Redesigning a two-helix minibinder against a bacterial PhoU domain-containing protein

The target is a PhoU domain-containing protein from bacteria; proteins of the PhoU family are known for helping to regulate phosphate uptake. The binder is a minibinder of 87 residues. Every structure and every outcome described here is a computed prediction, not a measurement, and would need experiments to confirm it.

Target sequence: MKAQYEERMQADLNEVRRKFQKVAVLVEDQVRDTVQALIGWDKDLANKVILGDRQVNRRIKQIDYLCHAFIIRHAPSAGHLRFASAVLRLNVALERIGDYAGTIGREVLQLTVPPRKVSLVISK
Starting design: SEEEKLEKKQEARFKMFEKAGKKIKKDAKRFLELASEIDDDNGGIREELLKIAARMIKLLEELIALVREERKDQRKQEERERKEEEA

The two are predicted to dock like this:
């Protein structure tokens, strides 16, 4: 009984960890793509960023749900509760980062003249 | 004139790019702080998140520097155009 309960709790915690690690990497990739879209005046990449923000937001909402479900279902120890709470706060930061990256992407679509750096890079 | 309207819009966009870049950098630094407070190594997640935060901060520092340089060049170009019109 206690061993099976602990295994289920750890499995749920591992799922939260894995999903959060993945979305954190995806948000880093969004930031990188945003920078490249602006520097390169790359409107196709800007569109990719805008679409990717929707996927990031869906994943963040799923992780938020999993964290709350984990807390309610398992009534975890203080250490596990602190971890789940940390993920919830980290999720807020990731969502804001994704939102601003998407905003930059939408504004890159409105550029009519390439940035000066783009002109120098393209020639090489 | 239409050219002045376009220049104003472009200046506003790059002002927004700088502002948005600074906000992302601020949130990446908050992410770094929150990740550093994770107690032990929950399967290596703390170290991975710290590296992700550091890479994002570096990317945003580069973006902000480039946007600031572009804005500086835009203001210099507008100053030259203004002087040419006065002559």
């Amino acid at each position: 009984m206690k061993a099976q309960y602990e295994e289920r709790m750890q499995a749920d915690l591992n799922e939260v960890r894995r999903k959060f690690q993945k979305v954190a990497v995806l948000v880093e990739d969004q930031v990188r793509d945003t920078v490249q879209a602006l520097i390169g005046w790359d409107k196709d990449l800007a569109n990719k960023v805008i679409l990717g923000d929707r996927q990031v937001n869906r994943r963040i909402k799923q992780i938020d749900y999993l964290c709350h479900a984990f807390i309610i279902r398992h009534a975890p120890s203080a250490g596990h509760l602190r971890f789940a709470s940390a993920v919830l706060r980290l999720n807020v930061a990731l969502e804001r980062i994704g939102d601003y990256a998407g905003t930059i992407g939408r504004e890159v679509l409105q550029l009519t003249v390439p940035p000066r750096k783009v002109s120098l890079v393209i020639s090489k | 004139s239409e050219e002045e309207k376009l220049e104003k819009k472009q200046e506003a966009r790059f002002k927004m790019f700088e502002k948005a870049g600074k906000k992302i950098k601020k949130d990446a630094k908050r992410f770094l702080e929150l990740a550093s407070e994770i107690d032990d190594d929950n399967g290596g997640i703390r170290e991975e998140l710290l590296k992700i935060a550091a890479r994002m901060i570096k990317l945003l520092e580069e973006l902000i520097a480039l946007v600031r340089e572009e804005r500086k060049d835009q203001r210099k170009q507008e100053e030259r155009e203004r002087k040419e019109e006065e002559a």

The starting design sat on the target's helices with two long helices of its own, joined by a short loop. In its first helix, F17 lay among target L38, I104, E107, V108 and L111, while F31 sat against F20, L90, A93 and L94. R13 formed a salt bridge with target E107. In the second helix, I52, M56, L59, L60 and L63 followed a mostly greasy stretch of the target from A24 to L38, and R55 paired with target E28. Near the far end, binder E70 and D73 reached target R116. Each design below changed two binder residues of the best design so far.

The first design carried I24L and D39E. Binder I24, in helix 1, rested against target I97 and Y100, and D39, in the loop, had only marginal contact with target R82. The pair came out ahead in the prediction, so L24 and E39 were carried forward. L24 kept both of its neighbors, while E39 formed a salt bridge with R82. The longer acidic side chain probably reached the arginine better, though the two edits were not separated. Binder R30 also no longer sat close to the like-charged target R96.

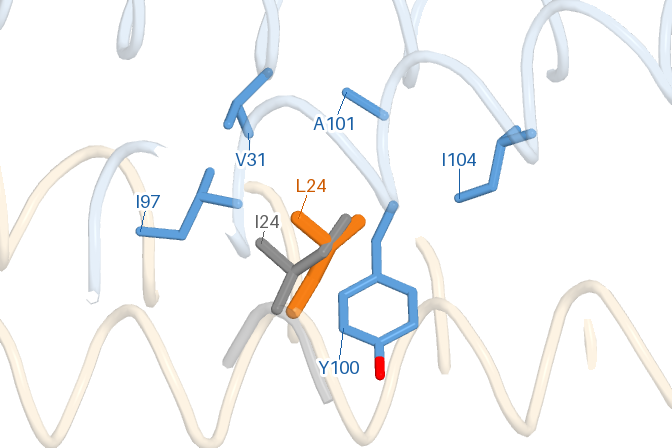
I24L with the old side chain in gray, the new one in orange, and target residues V31, I97, Y100, A101 and I104 in blue. In every panel, a dashed line is a polar contact in that particular model; a bond that most other predictions lack is treated as absent in the text.

The next design combined F31A with Q74D. F31, in helix 1, filled a greasy patch formed by target F20, L90, A93 and L94; Q74, late in helix 2, had no steady partner. This design fell far behind the best design so far, which stayed as it was. D74 gained a salt bridge with target R116, but A31 kept only faint contact with L90 and A93. Losing so much nonpolar surface probably cost more than the new charge pair returned.

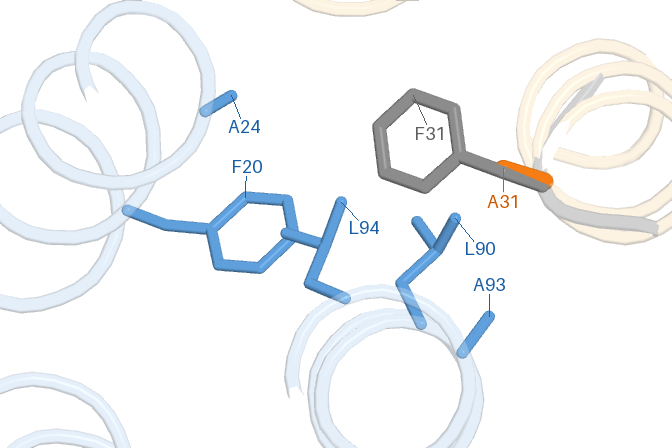
F31A beside target residues F20, A24, L90, A93 and L94.

F31A was then paired with E70S. The same phenylalanine was removed, and E70, in helix 2, had rested on target P115 and R116 while its side chain hydrogen-bonded to the backbone of R116. The prediction put this design about level with the best design so far, which was kept. A31 again had little contact, and S70 lost the hydrogen bond and most of its touch on P115 and R116. The contacts do not explain why so much could be lost at so little predicted cost.

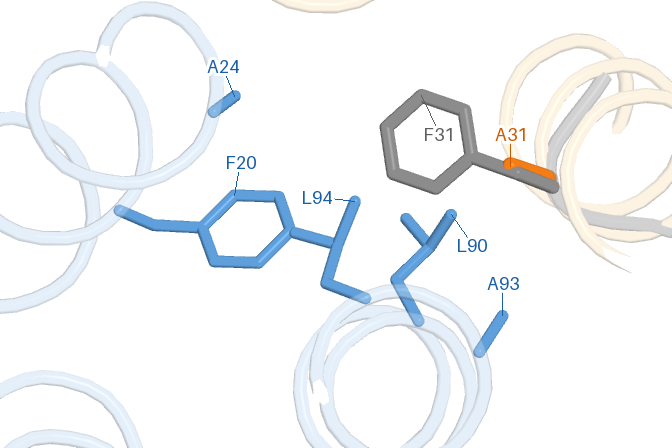
F31A, as modelled alongside E70S, with target residues F20, A24, L90, A93 and L94.

Another design joined L60N to E70D. L60, in helix 2, lay against target V31, and E70 held the R116 contacts just described. The pair was predicted to impair binding and was not kept. D70 preserved the hydrogen bond to the backbone of R116 and added a salt bridge with it, but gave up P115. N60 hardly met V31, and nearby L63 lost its contact with target V35. A polar asparagine probably suits this greasy stretch poorly, although the shared result cannot be pinned on it.

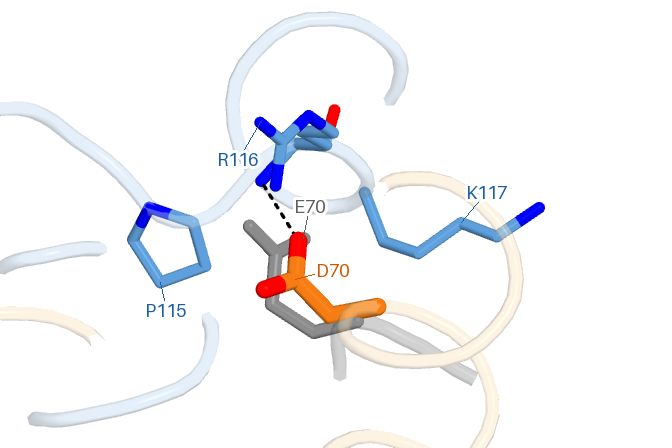
E70D with target residues P115, R116 and K117.

F14H and L49V came next. F14, in helix 1, rested against target L38 and P115, and L49, in helix 2, against F20. The combination came out far behind, leaving the best design so far in place. H14 had no steady contact, V49 still met F20, and binder R13 lost its salt bridge with target E107, while I38 gained contact with L90. Histidine is more polar than phenylalanine, which may have suited this spot less well; the smaller valine may also have contributed.

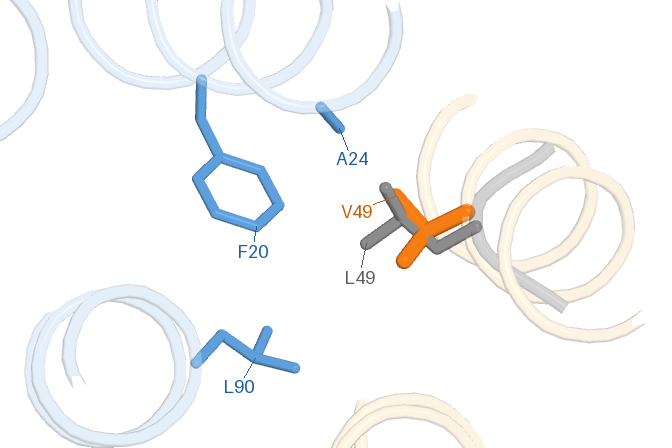
L49V with target residues F20, A24 and L90.

The following design changed two residues that both touched target L38: F17Y in helix 1 and L63F in helix 2. F17 also lay against I104, E107, V108 and L111, and L63 against V35. The outcome was a plain step behind, and neither edit was retained. Y17 made a hydrogen bond to the backbone of L38 but lost its other four neighbors. F63 kept V35 and L38 and added I39 and I122. Around them, R13 exchanged its E107 and Q110 contacts for V113 and P115, M16 lost E107, and Q74 picked up R116. The bulkier side chains may have forced this rearrangement, at the expense of the packing around F17.

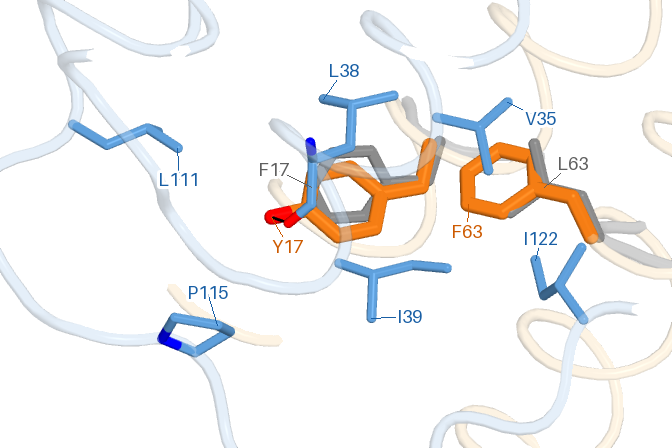
F17Y and L63F, with the old binder laid onto the new pose and target residues V35, L38, I39, L111, P115 and I122.

F31H was tested with E69D. F31 still filled the patch around F20, L90, A93 and L94, and E69, in helix 2, lay against target K117. The prediction placed this design behind, and the best design so far was unchanged. H31 kept L90 and L94 but lost F20 and A93, while the shorter D69 had no steady contact. Histidine's greater polarity is a likely handicap in so nonpolar a patch.

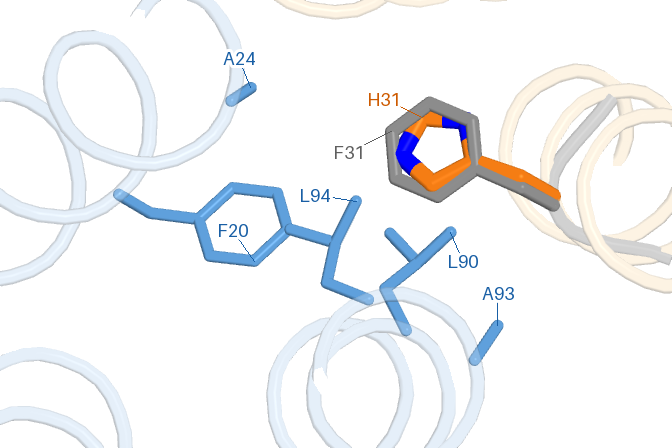
F31H, as modelled alongside E69D, with target residues F20, A24, L90, A93 and L94.

One design paired R13G with L49F. R13 held a salt bridge with target E107 and rested against Q110; L49 sat on F20. Together the substitutions were predicted to impair binding severely, so both were dropped. F49 kept F20 and reached Q21 and A24 as well, but G13 had almost nothing to offer E107, and I52 lost V25. Removing the positive charge that faced E107 is the likeliest loss, although the larger F49 could also have disturbed its surroundings.

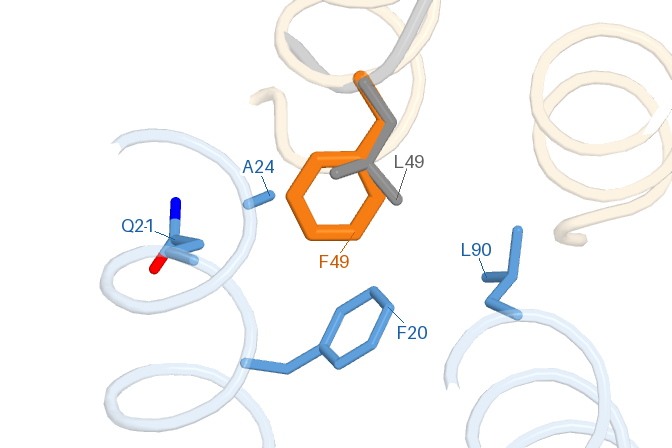
L49F with target residues F20, Q21, A24 and L90.

A35Y and E69W both introduced large aromatic side chains. A35, in helix 1, had slight contact with target L90, and E69 lay against K117. This design came out far behind, and the best design so far carried on. The model did not settle on a reliable placement for the complex, so new contacts cannot be read from it. The added bulk may have been hard to accommodate, but which residue mattered more is unknown.

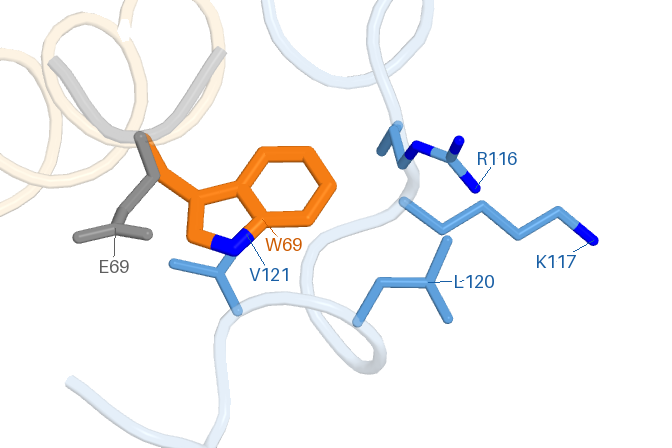
E69W with target residues R116, K117, L120 and V121.

F31H returned, this time with I52Q. F31 had its four nonpolar neighbors, and I52, in helix 2, lay against target A24 and V25. The pair ended up behind in the prediction and was set aside. H31 once more kept only L90 and L94. Q52 held A24, lost V25 and met E28, while R55 lost its packing against E28 and M56 lost V27. Two greasy side chains had become more polar beside nonpolar target residues, a plausible reason for the decline.

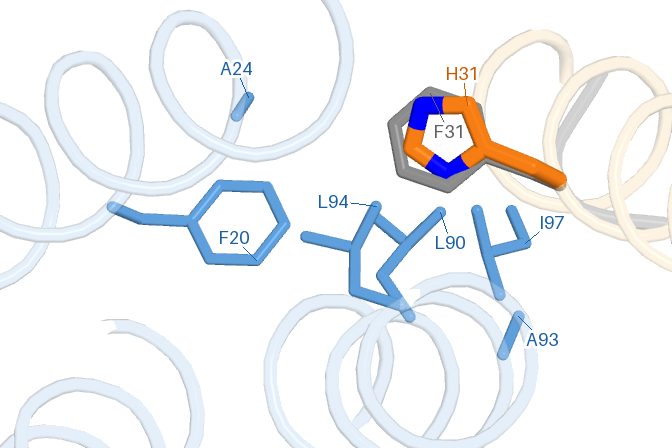
F31H, as modelled alongside I52Q, with target residues F20, A24, L90, A93, L94 and I97.

G21S and V67A were small changes at the edge of the contact area. G21, in helix 1, had slight contact with target I104, and V67, in helix 2, with L38. The design nevertheless fell far behind, and the best design so far stood. S21 touched I104 about as lightly as before, and A67 lost its faint contact. These contacts changed too little to explain so large a predicted drop.

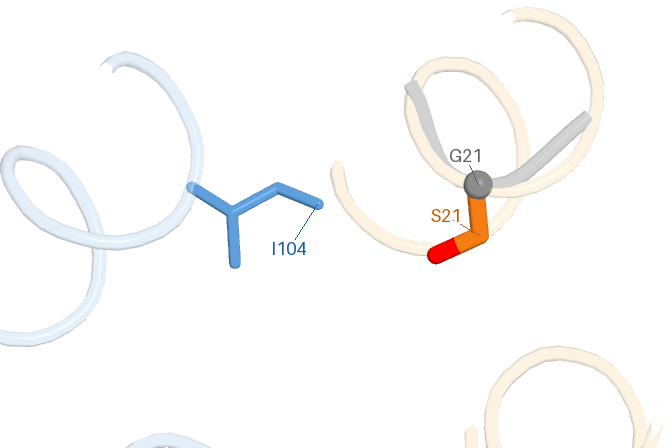
G21S with target residue I104.

D27T was combined with R55K. D27, in helix 1, rested on target R96 and I97; R55, in helix 2, formed a salt bridge with E28 while sitting near the like-charged R32. The prediction again went against the change, and D27 and R55 remained. T27 lay against A93 and I97 but no longer R96. K55 still touched E28 without the salt bridge, and N42 gained F83. The lost charge pair at E28 may account for part of the decline, but threonine's share is unresolved.

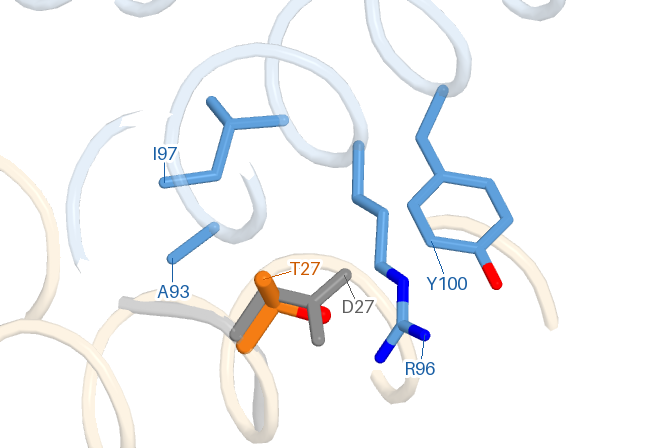
D27T with target residues A93, R96, I97 and Y100.

L34E and E48K altered charge in both helices. L34 lay against target R89 and L90, and E48 hydrogen-bonded to Q21. This design was predicted to bind less well than the best design so far, and neither edit was adopted. E34 kept both neighbors and added a salt bridge with R89, but K48 lost the hydrogen bond and nearly all contact with Q21. Binder R30 also came close to target R96 again, an unfavorable pairing of like charges. The new salt bridge apparently did not make up for these changes.

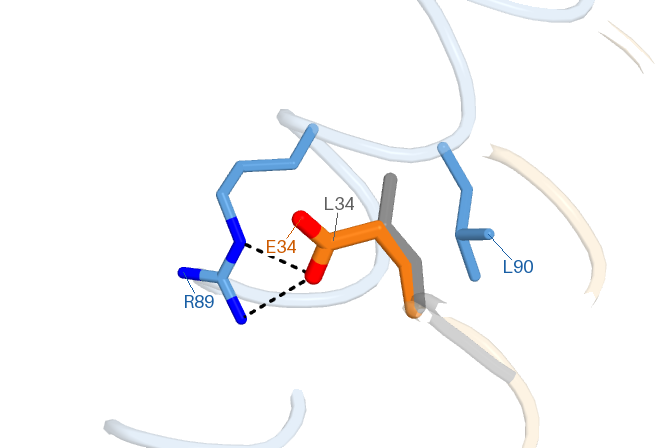
L34E with target residues R89 and L90.

M56F and L63V reshaped the greasy face of helix 2. M56 touched target V27, E28, V31 and I97, and L63 touched V35 and L38. The design came out far behind, so M56 and L63 stayed. F56 lost V31, and the smaller V63 lost L38. Both sites gave up nonpolar contact, which fits the direction of the result, though not necessarily its size.

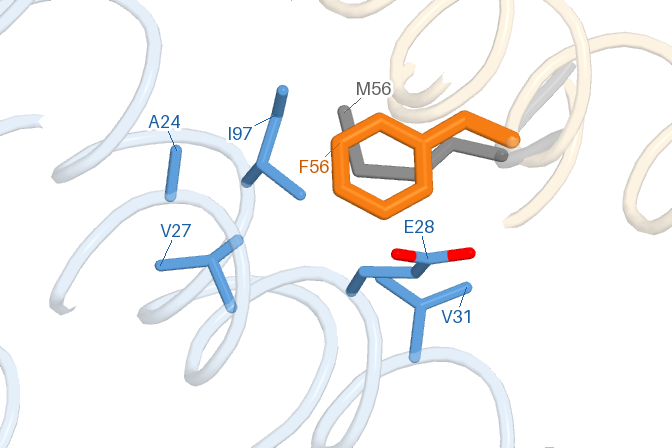
M56F with target residues A24, V27, E28, V31 and I97.

A28G accompanied a second test of E69D. A28, in helix 1, had slight contact with target I97, and E69 lay against K117. The result was behind the best design so far, which kept both original residues. G28 touched I97 as lightly as before, and this time D69 held its contact with K117. The interface offers no clear reason, but glycine often makes a helix more flexible, which may have played a part.

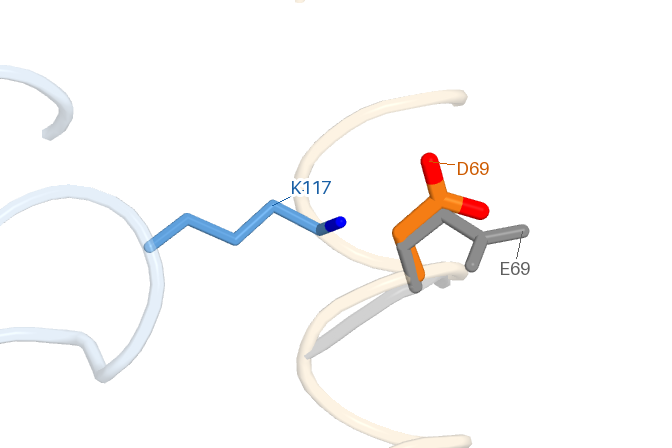
E69D with target residue K117.

F14Y and D27S were then made together in helix 1. F14 rested against target L38 and P115, and D27 against R96 and I97. This design came out ahead in the prediction and became the best design so far, adding Y14 and S27 to L24 and E39. Y14 now lay against L111, and S27 kept I97 but not R96. Tyrosine retains an aromatic ring while adding a polar group, which may suit this mixed edge of the site. The contact list itself shows no obvious gain, and the two effects were not isolated.

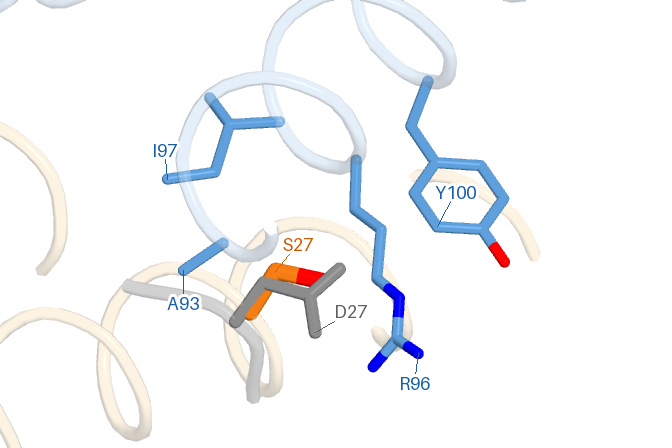
D27S with target residues A93, R96, I97 and Y100.

This was the best design overall, predicted to bind far better than the starting design. It differs from it by F14Y, I24L, D27S and D39E.

Best design: SEEEKLEKKQEARYKMFEKAGKKLKKSAKRFLELASEIEDDNGGIREELLKIAARMIKLLEELIALVREERKDQRKQEERERKEEEA

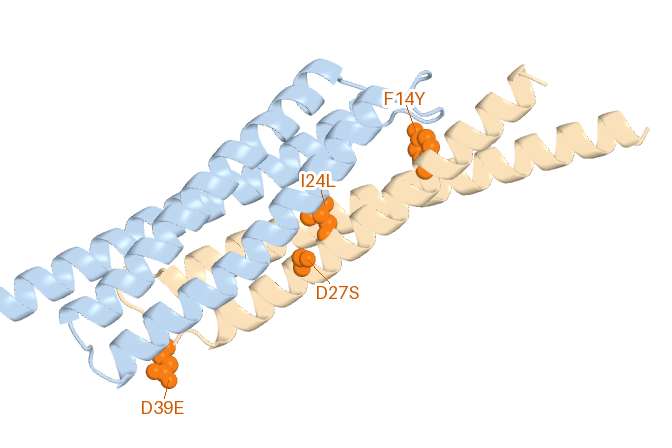
The whole complex, with the target in pale blue, the binder in pale orange, and the side chains that differ from the starting design, at positions 14, 24, 27 and 39, as orange spheres.

For this target, the predictions favor a binder with a continuous greasy face and a few well-placed charges. In helix 1, F17 belongs among L38, I104, V108 and L111, and leucine at 24 suits I97 and Y100. In helix 2, nonpolar side chains at 52, 56, 60 and 63 fit the stretch from A24 to L38; every design that altered one of them came out behind, always with a second edit present. At 49, neither the smaller valine nor the larger phenylalanine appeared in a successful pair, so leucine remains the safer choice. F31 fills the patch around F20 and L90, and histidine there came out behind twice, but one alanine design held level, so its importance is uncertain.

Among the charged positions, the predictions favor R13 facing E107, R55 facing E28 and glutamate at 39 facing R82. Glutamate at 69 is also the safer choice near K117, since aspartate and tryptophan appeared only in designs that came out behind. Position 14 seems to favor an aromatic residue, with tyrosine in the best design and histidine in a much weaker one. Serine at 27 was part of an improvement, whereas threonine was tested only alongside the loss of R55.

The predictions advise against polar side chains on the greasy face, added bulk at 35 and 69, and positive charge close to R96. They also warn that a new salt bridge, as at 34, 70 or 74, need not repay what is lost elsewhere. Because the edits were always made in pairs, testing them singly would be the most useful way to sharpen these lessons.